Nanobody variants against a bacterial YCII-related protein

An aspartate on a helix stands out in this site on the target, a bacterial YCII-related domain-containing protein, because it offers a binder both a charged side chain and a backbone available for hydrogen bonding. An alanine and a glycine follow it, and another helix presents a phenylalanine. The binder is a nanobody of 122 residues.

Target sequence: MFIVSVTYTADLSQIDAHLPAHIEFLKKHFDAGNFLLSGRKQPRTGGIIIAAMHNEQELWSILRQDPFHLHGVAEYALTRFLPTMSREDVAFLKEV

Starting nanobody sequence: EVQLVESGGGVVQPGRSLRLSCAASGFKFRLFSMHWVRQAPGKGLEWIGNIKPLGRTNYNPSLKSLVTISRDDSTNTLYLQMNSLRAEDTAIYYCARRGPGSPSTMSGLVYWGKGTLVTVSS

The predicted pose of the binder on its target:
Amino acid sequence: MFIVSVTYTADLSQIDAHLPAHIEFLKKHFDAGNFLLSGRKQPRTGGIIIAAMHNEQELWSILRQDPFHLHGVAEYALTRFLPTMSREDVAFLKEV
Amino acid sequence: EVQLVESGGGVVQPGRSLRLSCAASGFKFRLFSMHWVRQAPGKGLEWIGNIKPLGRTNYNPSLKSLVTISRDDSTNTLYLQMNSLRAEDTAIYYCARRGPGSPSTMSGLVYWGKGTLVTVSS
Repeated sequence: MFIVSVTYTADLSQIDAHLPAHIEFLKKHFDAGNFLLSGRKQPRTGGIIIAAMHNEQELWSILRQDPFHLHGVAEYALTRFLPTMSREDVAFLKEV
Repeated sequence: EVQLVESGGGVVQPGRSLRLSCAASGFKFRLFSMHWVRQAPGKGLEWIGNIKPLGRTNYNPSLKSLVTISRDDSTNTLYLQMNSLRAEDTAIYYCARRGPGSPSTMSGLVYWGKGTLVTVSS
């Protein structure tokens, strides 16, 4: 599993211009099961994506499709971890 | 792309059993709840039940004794076992999946197969 930290490198007006396309990118990957959760950082400096895979190259093949990446308005930091503990109702996420 | 393909429908005699299959592709099947829905001729959609990623099932109370939902995550396949079939079980049977952030109601089922026809006839 990956934590993706998205950090904006452009003004919020430029981010907002690409936000509709970024949301469509997120929806595609939620539908595929590649993303489990996303949200805005507080304060609004970027976002977080929780990605359901083991392979960093697979994740980068996906993140390269992000309009924020394509337009050069964000940077990405990846943290890989292996889920070993959870509540019972999300135990299917263990080892993802 | 999310794709769902039902199979196993046909003409069957009353009192017989039938197993329907749903082949899933284009998503990480093991991470999603899956649903069965049917539509009898001239009637609305009737929810049959669901199966969660850990295999826990919920059924329409009116159908609970007649049906069993299962899944095989190794083959990305959803199953519906139907027993003691009756003429009133004649319907098109659909597998379905919920959309991201969709309501927990029937309107939240966004992805559907084309359906498979089951005809229960003497």

Numbering runs sequentially along each chain, without an antibody scheme. At the start, the nanobody's CDR3 loop meets target Asp31, CDR1 lies along target Ala32 to Asn34, and CDR1 and CDR2 both touch target Phe92. Each step mutates the current lead, the best design so far. All structures and outcomes here come from computation, and none has been measured in an experiment.

What happens to binding when the nanobody carries Leu31→Gly? It is predicted to deteriorate sharply. Binder Leu31, in CDR1, rests against target Phe92, whereas the glycine variant cannot be placed reliably on the target. Losing a hydrophobic contact, loosening the loop or both could be responsible.

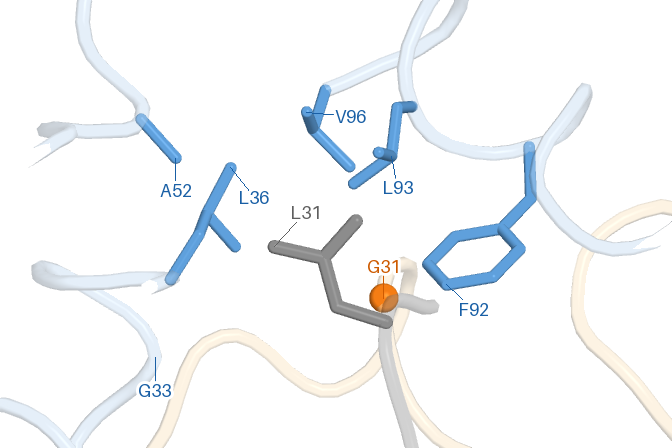
Binder Leu31→Gly, with the old side chain in gray, the new residue in orange and target residues, including Gly33, Leu36 and Phe92, in blue. Each close-up shows one of several predicted models, with close polar atoms joined by dashes; the discussion ignores those that don't recur across predictions.

True or false: would Phe32→Gln outperform the current lead? False, it is predicted to underperform by a wide margin. The ring of binder Phe32, also in CDR1, covers target Ala32 and Gly33, and with glutamine no dependable complex emerges. Such small target residues leave their backbone exposed, which may suit a flat ring better than a flexible amide.

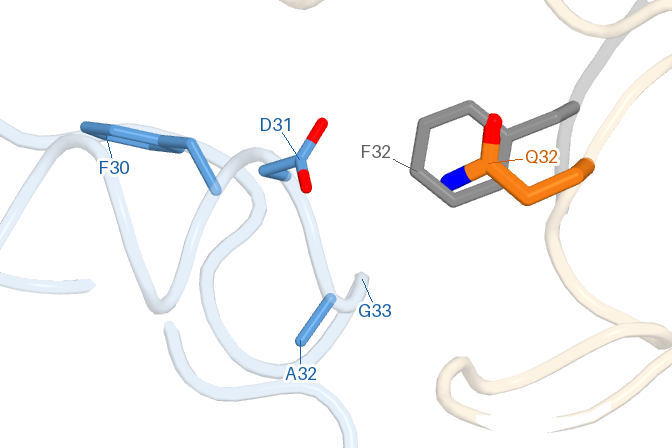
Binder Phe32→Gln beside target Phe30, Asp31, Ala32 and Gly33.

Is predicted binding better after Phe32→Leu, or not? No, it is far worse. Leucine keeps the position hydrophobic, yet the fit against target Ala32 and Gly33 gives way to an uncertain placement. This suggests that the ring's size or shape matters as well as its greasiness.

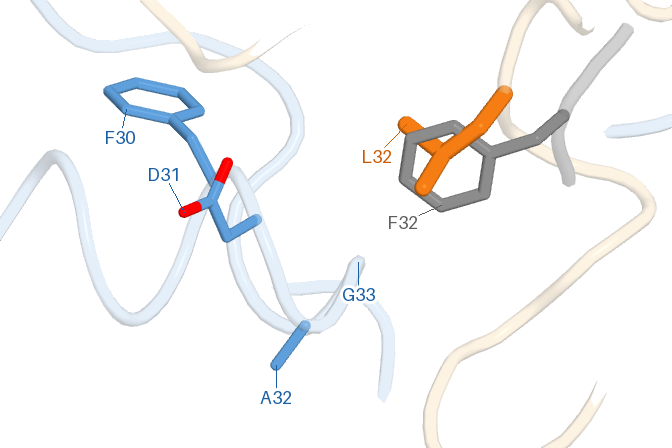
Binder Phe32→Leu with the target stretch from Phe30 to Gly33.

How would you sum up the effect of Pro53→Val? Reduced binding is predicted. Binder Pro53, in CDR2, lies against target Phe92. Valine is similar in size and also nonpolar, but the variant's position is too uncertain for contacts to explain the loss.

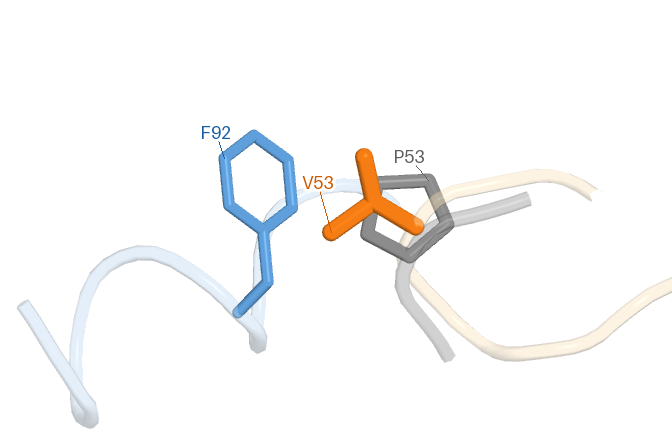
Binder Pro53→Val next to target Phe92.

What happens when the binder carries Leu31→Ile/Phe32→Arg? Binding is expected to deteriorate greatly. The original CDR1 pair touches target Phe92, Ala32 and Gly33, while the variant has no trustworthy binding arrangement. Isoleucine branches closer to the backbone and arginine brings charge to a nonpolar contact, so either could contribute.

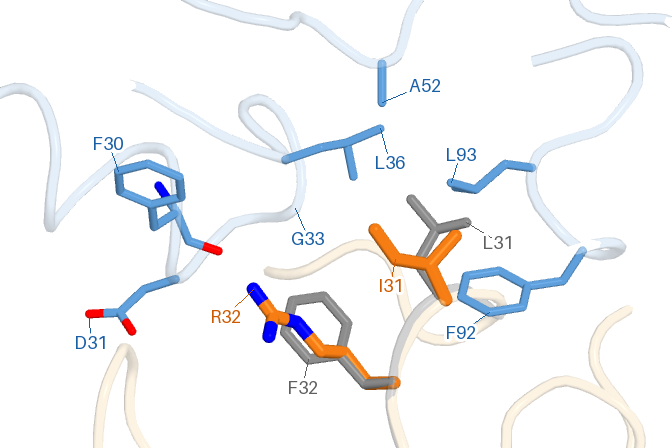
Binder Leu31→Ile/Phe32→Arg overlaid on the earlier design's pose, near target Asp31, Gly33 and Phe92.

True or false: would Phe32→Asp/Tyr111→Phe beat the current lead? False, its predicted binding falls far short, and its placement is unresolved. Aspartate replaces the CDR1 ring with a negative charge near target Asp31. In CDR3, phenylalanine lacks the hydroxyl that lets binder Tyr111 hydrogen-bond to that same residue. Both changes look unfavorable, but this step cannot separate them.

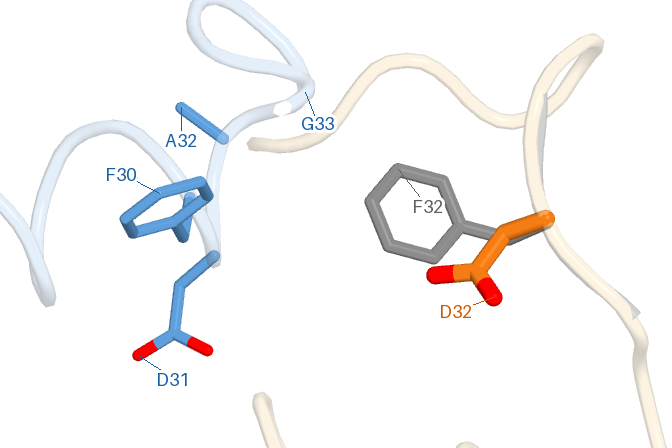
Binder Phe32→Asp overlaid on the earlier design's pose, with target Phe30 to Gly33.

Is binding better after Lys28→Tyr? No, it is computed to be much worse. Binder Lys28, in CDR1, forms a salt bridge with target Glu58, lies along target Gly33 and Asn34, and hydrogen-bonds backbone to backbone with target Ala32. The variant finds no convincing fit, plausibly because tyrosine is bulkier and cannot supply the charge pairing.

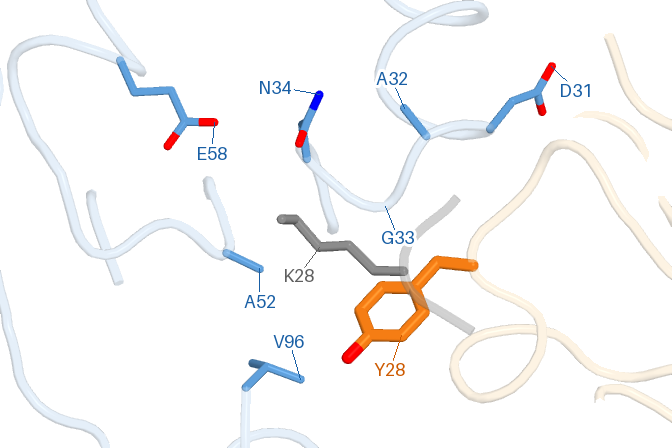
Binder Lys28→Tyr among target Ala32, Gly33, Asn34 and Glu58.

What, in brief, is the consequence of Phe32→Ile? Greatly reduced binding is predicted. The ring over target Ala32 and Gly33 is gone, and the complex becomes uncertain. As with leucine, a branched aliphatic side chain seems a poor substitute for an aromatic face.

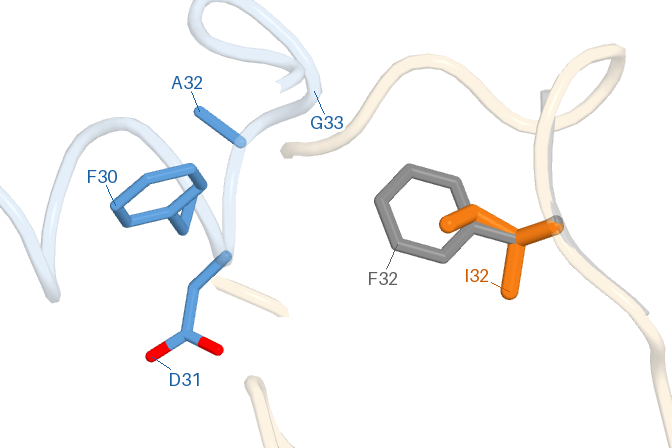
Binder Phe32→Ile overlaid on the earlier design's pose, beside target Asp31, Ala32 and Gly33.

What does Ser33→Asp do to binding? It is predicted to improve it, and this variant becomes the current lead. Neither serine nor aspartate at this CDR1 position keeps a consistent contact with the target, so contacts do not explain the gain. An effect on loop shape or local charge is possible.

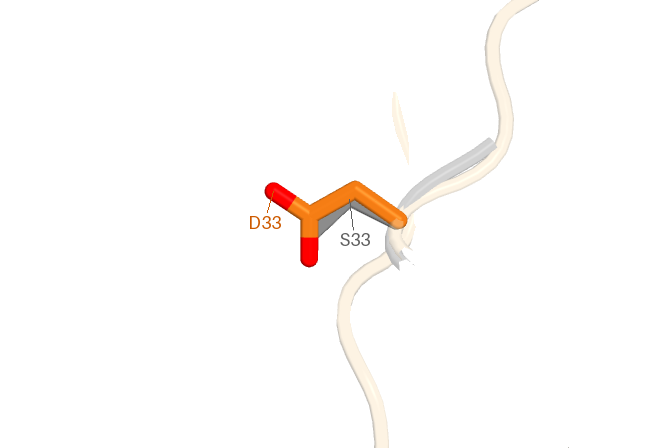
Binder Ser33→Asp, with no target residue near enough to be drawn.

True or false: would Pro53→Phe/Leu54→Trp outperform the current lead? False, it is expected to bind far less well. In CDR2, binder Pro53 touches target Phe92, and binder Leu54 touches target Ala91 and Phe92. With large aromatics in their place, no reliable arrangement appears. Crowding is a reasonable guess, though neither mutation can be blamed individually.

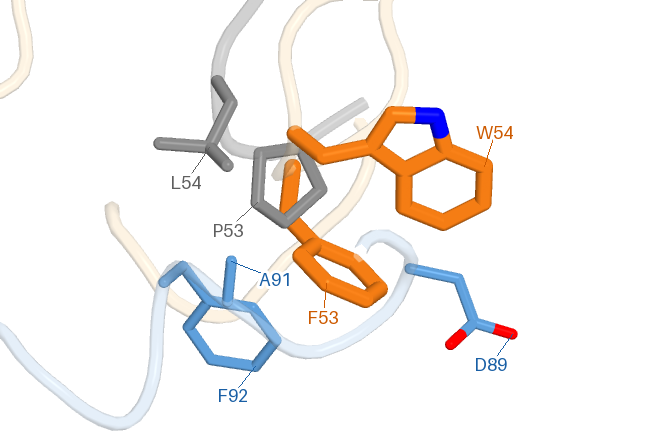
Binder Pro53→Phe/Leu54→Trp facing target Asp89, Ala91 and Phe92.

Is binding better after Phe27→His, or not? No, it is predicted to be worse. This CDR1 residue sits against target Ala32 both before and after. Histidine is smaller and more polar, so it may make a poorer version of that contact or support the loop less well.

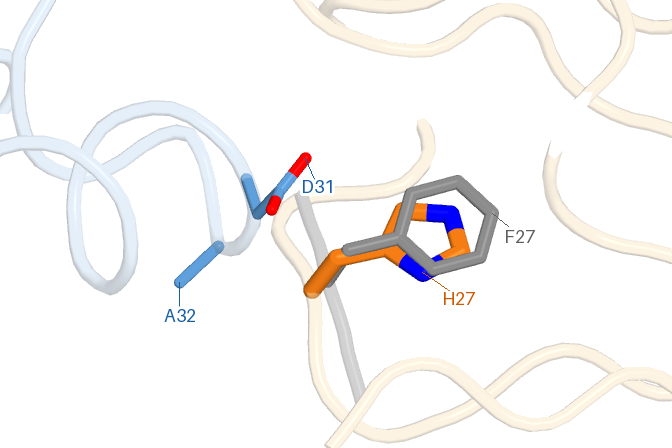
Binder Phe27→His near target Asp31 and Ala32.

How would you summarize the effect of Pro100→Tyr? Enhanced binding is predicted, and the mutation joins Asp33 in the current lead. Binder Pro100, in CDR3, contacts target Phe30 and Asp31. Tyrosine keeps those contacts, reaches target Lys27 and adds a hydrogen bond from its backbone to target Asp31. The gain may come from the larger ring, from the backbone NH that proline lacks, or from both.

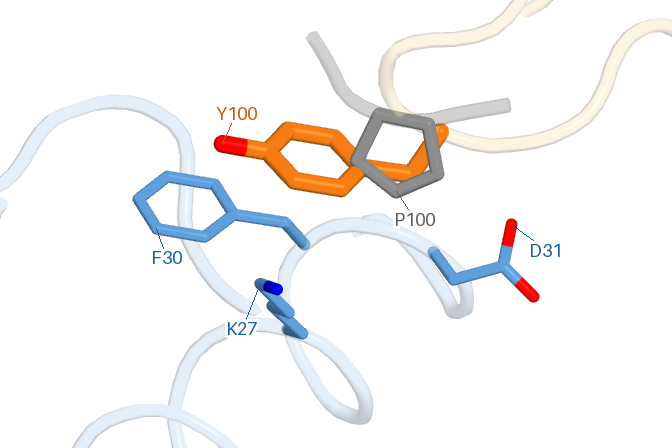
Binder Pro100→Tyr alongside target Lys27, Phe30 and Asp31.

What happens when the binder carries Lys52→Asp/Pro53→Lys? Modelled binding improves, and both CDR2 mutations are carried forward. Binder position 52 makes no lasting target contact either way, while Lys53 takes over proline's contact with target Phe92, presumably through its hydrocarbon stem. Elsewhere, binder Phe32 gains contact with target Asp31, and binder Leu54 with target Asp89. The loops may settle more closely, but the credit belongs to the pair.

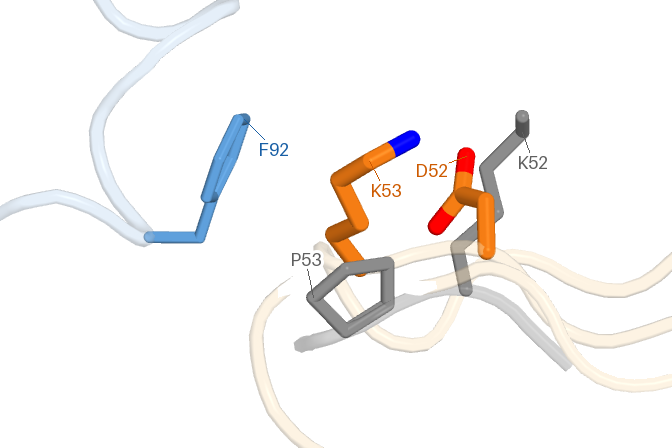
Binder Lys52→Asp/Pro53→Lys with target Phe92.

True or false: would Tyr100→Phe outperform the current lead? False, the two are predicted to roughly tie, so tyrosine stays. Phenylalanine makes the same contacts with target Lys27, Phe30 and Asp31, including the backbone hydrogen bond. The tyrosine hydroxyl therefore appears to add little.

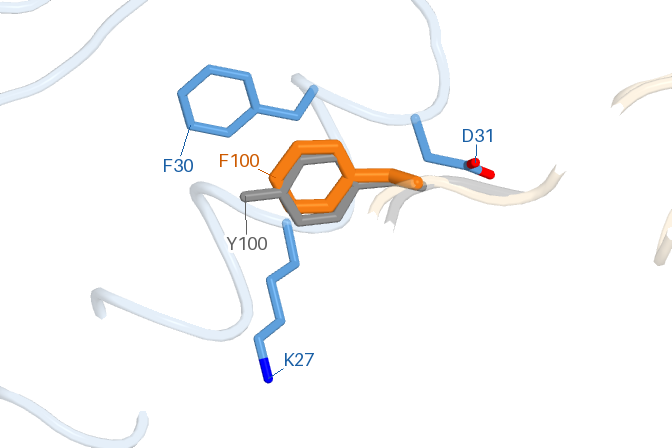
Binder Tyr100→Phe beside target Lys27, Phe30 and Asp31.

Is binding better when Phe32→Leu is made in the current lead? No, the prediction is worse, though the drop is smaller than in the starting design. Leucine only grazes target Asp31, Ala32 and Gly33, which the ring covers. Binder Lys28 also loses touch with target Ala52, and binder Leu31 with target Gly33, suggesting that the ring helps seat its CDR1 neighbors.

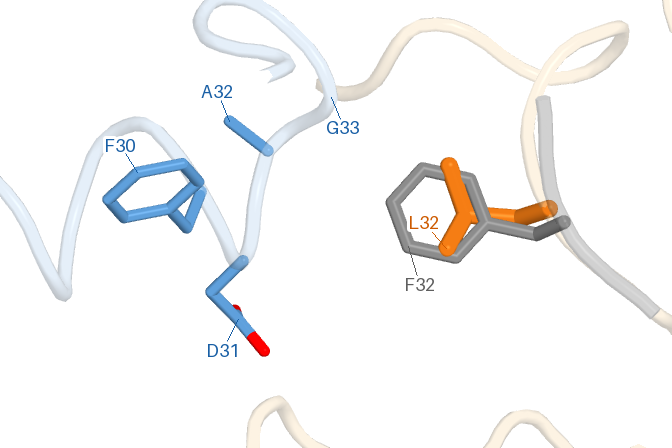
Binder Phe32→Leu opposite target Phe30, Asp31, Ala32 and Gly33.

What, in short, follows from Phe27→Val? Predicted binding is greatly reduced. Valine still touches target Ala32, but binder Arg30 loses its hydrogen bonds to the backbone of target Phe92 and Lys94, and binder Leu54 parts from target Asp89. Together with the histidine result, this suggests that a large nonpolar ring here holds CDR1 in shape for contacts farther away.

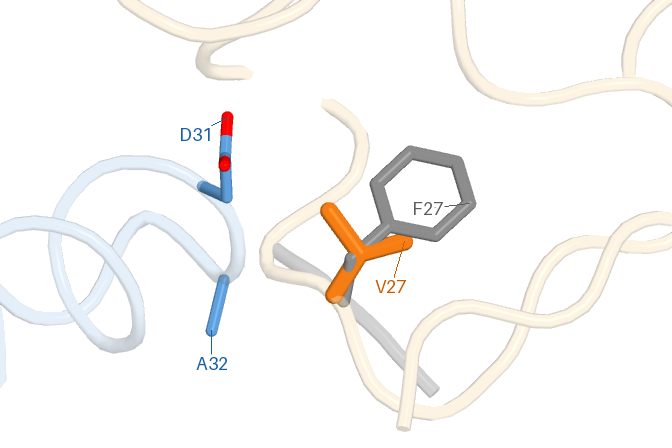
Binder Phe27→Val next to target Asp31 and Ala32.

What happens to binding with Asp52→Lys/Leu54→Asp? It is expected to deteriorate. Binder position 52 still has no regular target partner, and position 54 gives up its contacts with target Asp89, Ala91 and Phe92. A short acidic side chain seems ill suited to a nonpolar patch bordered by an aspartate, although the restored lysine may also contribute.

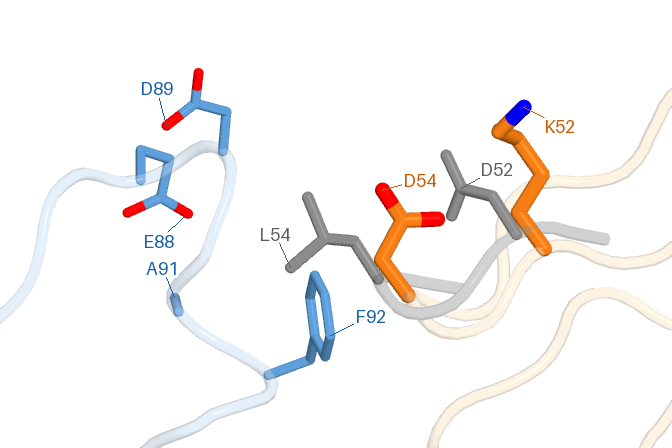
Binder Asp52→Lys/Leu54→Asp near target Glu88, Asp89, Ala91 and Phe92.

True or false: would Leu54→Phe/Gly99→Gln beat the current lead? False, it is predicted to underperform. Binder Phe54 keeps contact with target Asp89 and Phe92 but not Ala91, while CDR3 position 99 only brushes target Asp31 in either form. Binder Lys28 loses its salt bridge to target Glu58, and binder Arg30 its hydrogen bonds to the target backbone. Either mutation could be shifting the nanobody.

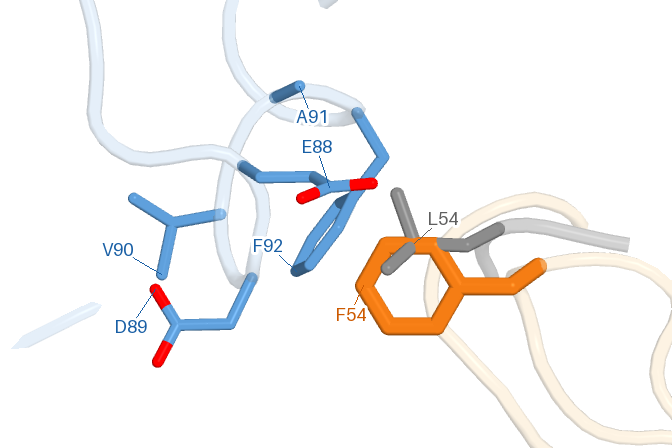
Binder Leu54→Phe with the target stretch from Glu88 to Phe92.

The best design overall carries Ser33→Asp/Lys52→Asp/Pro53→Lys/Pro100→Tyr. It is predicted to bind far better than the starting design, and its interface is modelled with confidence.

Final nanobody sequence: EVQLVESGGGVVQPGRSLRLSCAASGFKFRLFDMHWVRQAPGKGLEWIGNIDKLGRTNYNPSLKSLVTISRDDSTNTLYLQMNSLRAEDTAIYYCARRGYGSPSTMSGLVYWGKGTLVTVSS

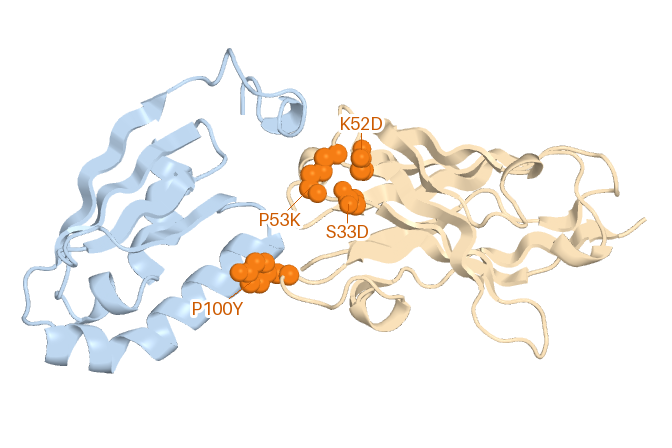
The whole final complex, with the target in pale blue, the binder in pale orange and side chains that differ from the start as orange spheres.

For this target, the predictions favor a binder that surrounds target Asp31 with polar partners: a salt bridge from binder Arg97 and hydrogen bonds from binder Tyr111 and the backbone at position 100. Tyrosine and phenylalanine serve about equally at that position, lying against target Lys27 and Phe30. In CDR1, they favor phenylalanine at binder positions 27 and 32, against target Ala32, and lysine at binder position 28 to pair with target Glu58.

Around target Phe92, the favored binder has leucines at positions 31 and 54, with Arg30 reaching the target backbone. Binder Lys53 is favored in combination with Asp52, and binder Asp33 helps without a steady contact. The predictions argue against replacing either CDR1 phenylalanine with an aliphatic or polar residue, stripping the side chain from binder Leu31, or trading binder Lys28 for tyrosine. Aromatic or acidic residues at binder position 54 also look unpromising, though they appear only alongside other mutations.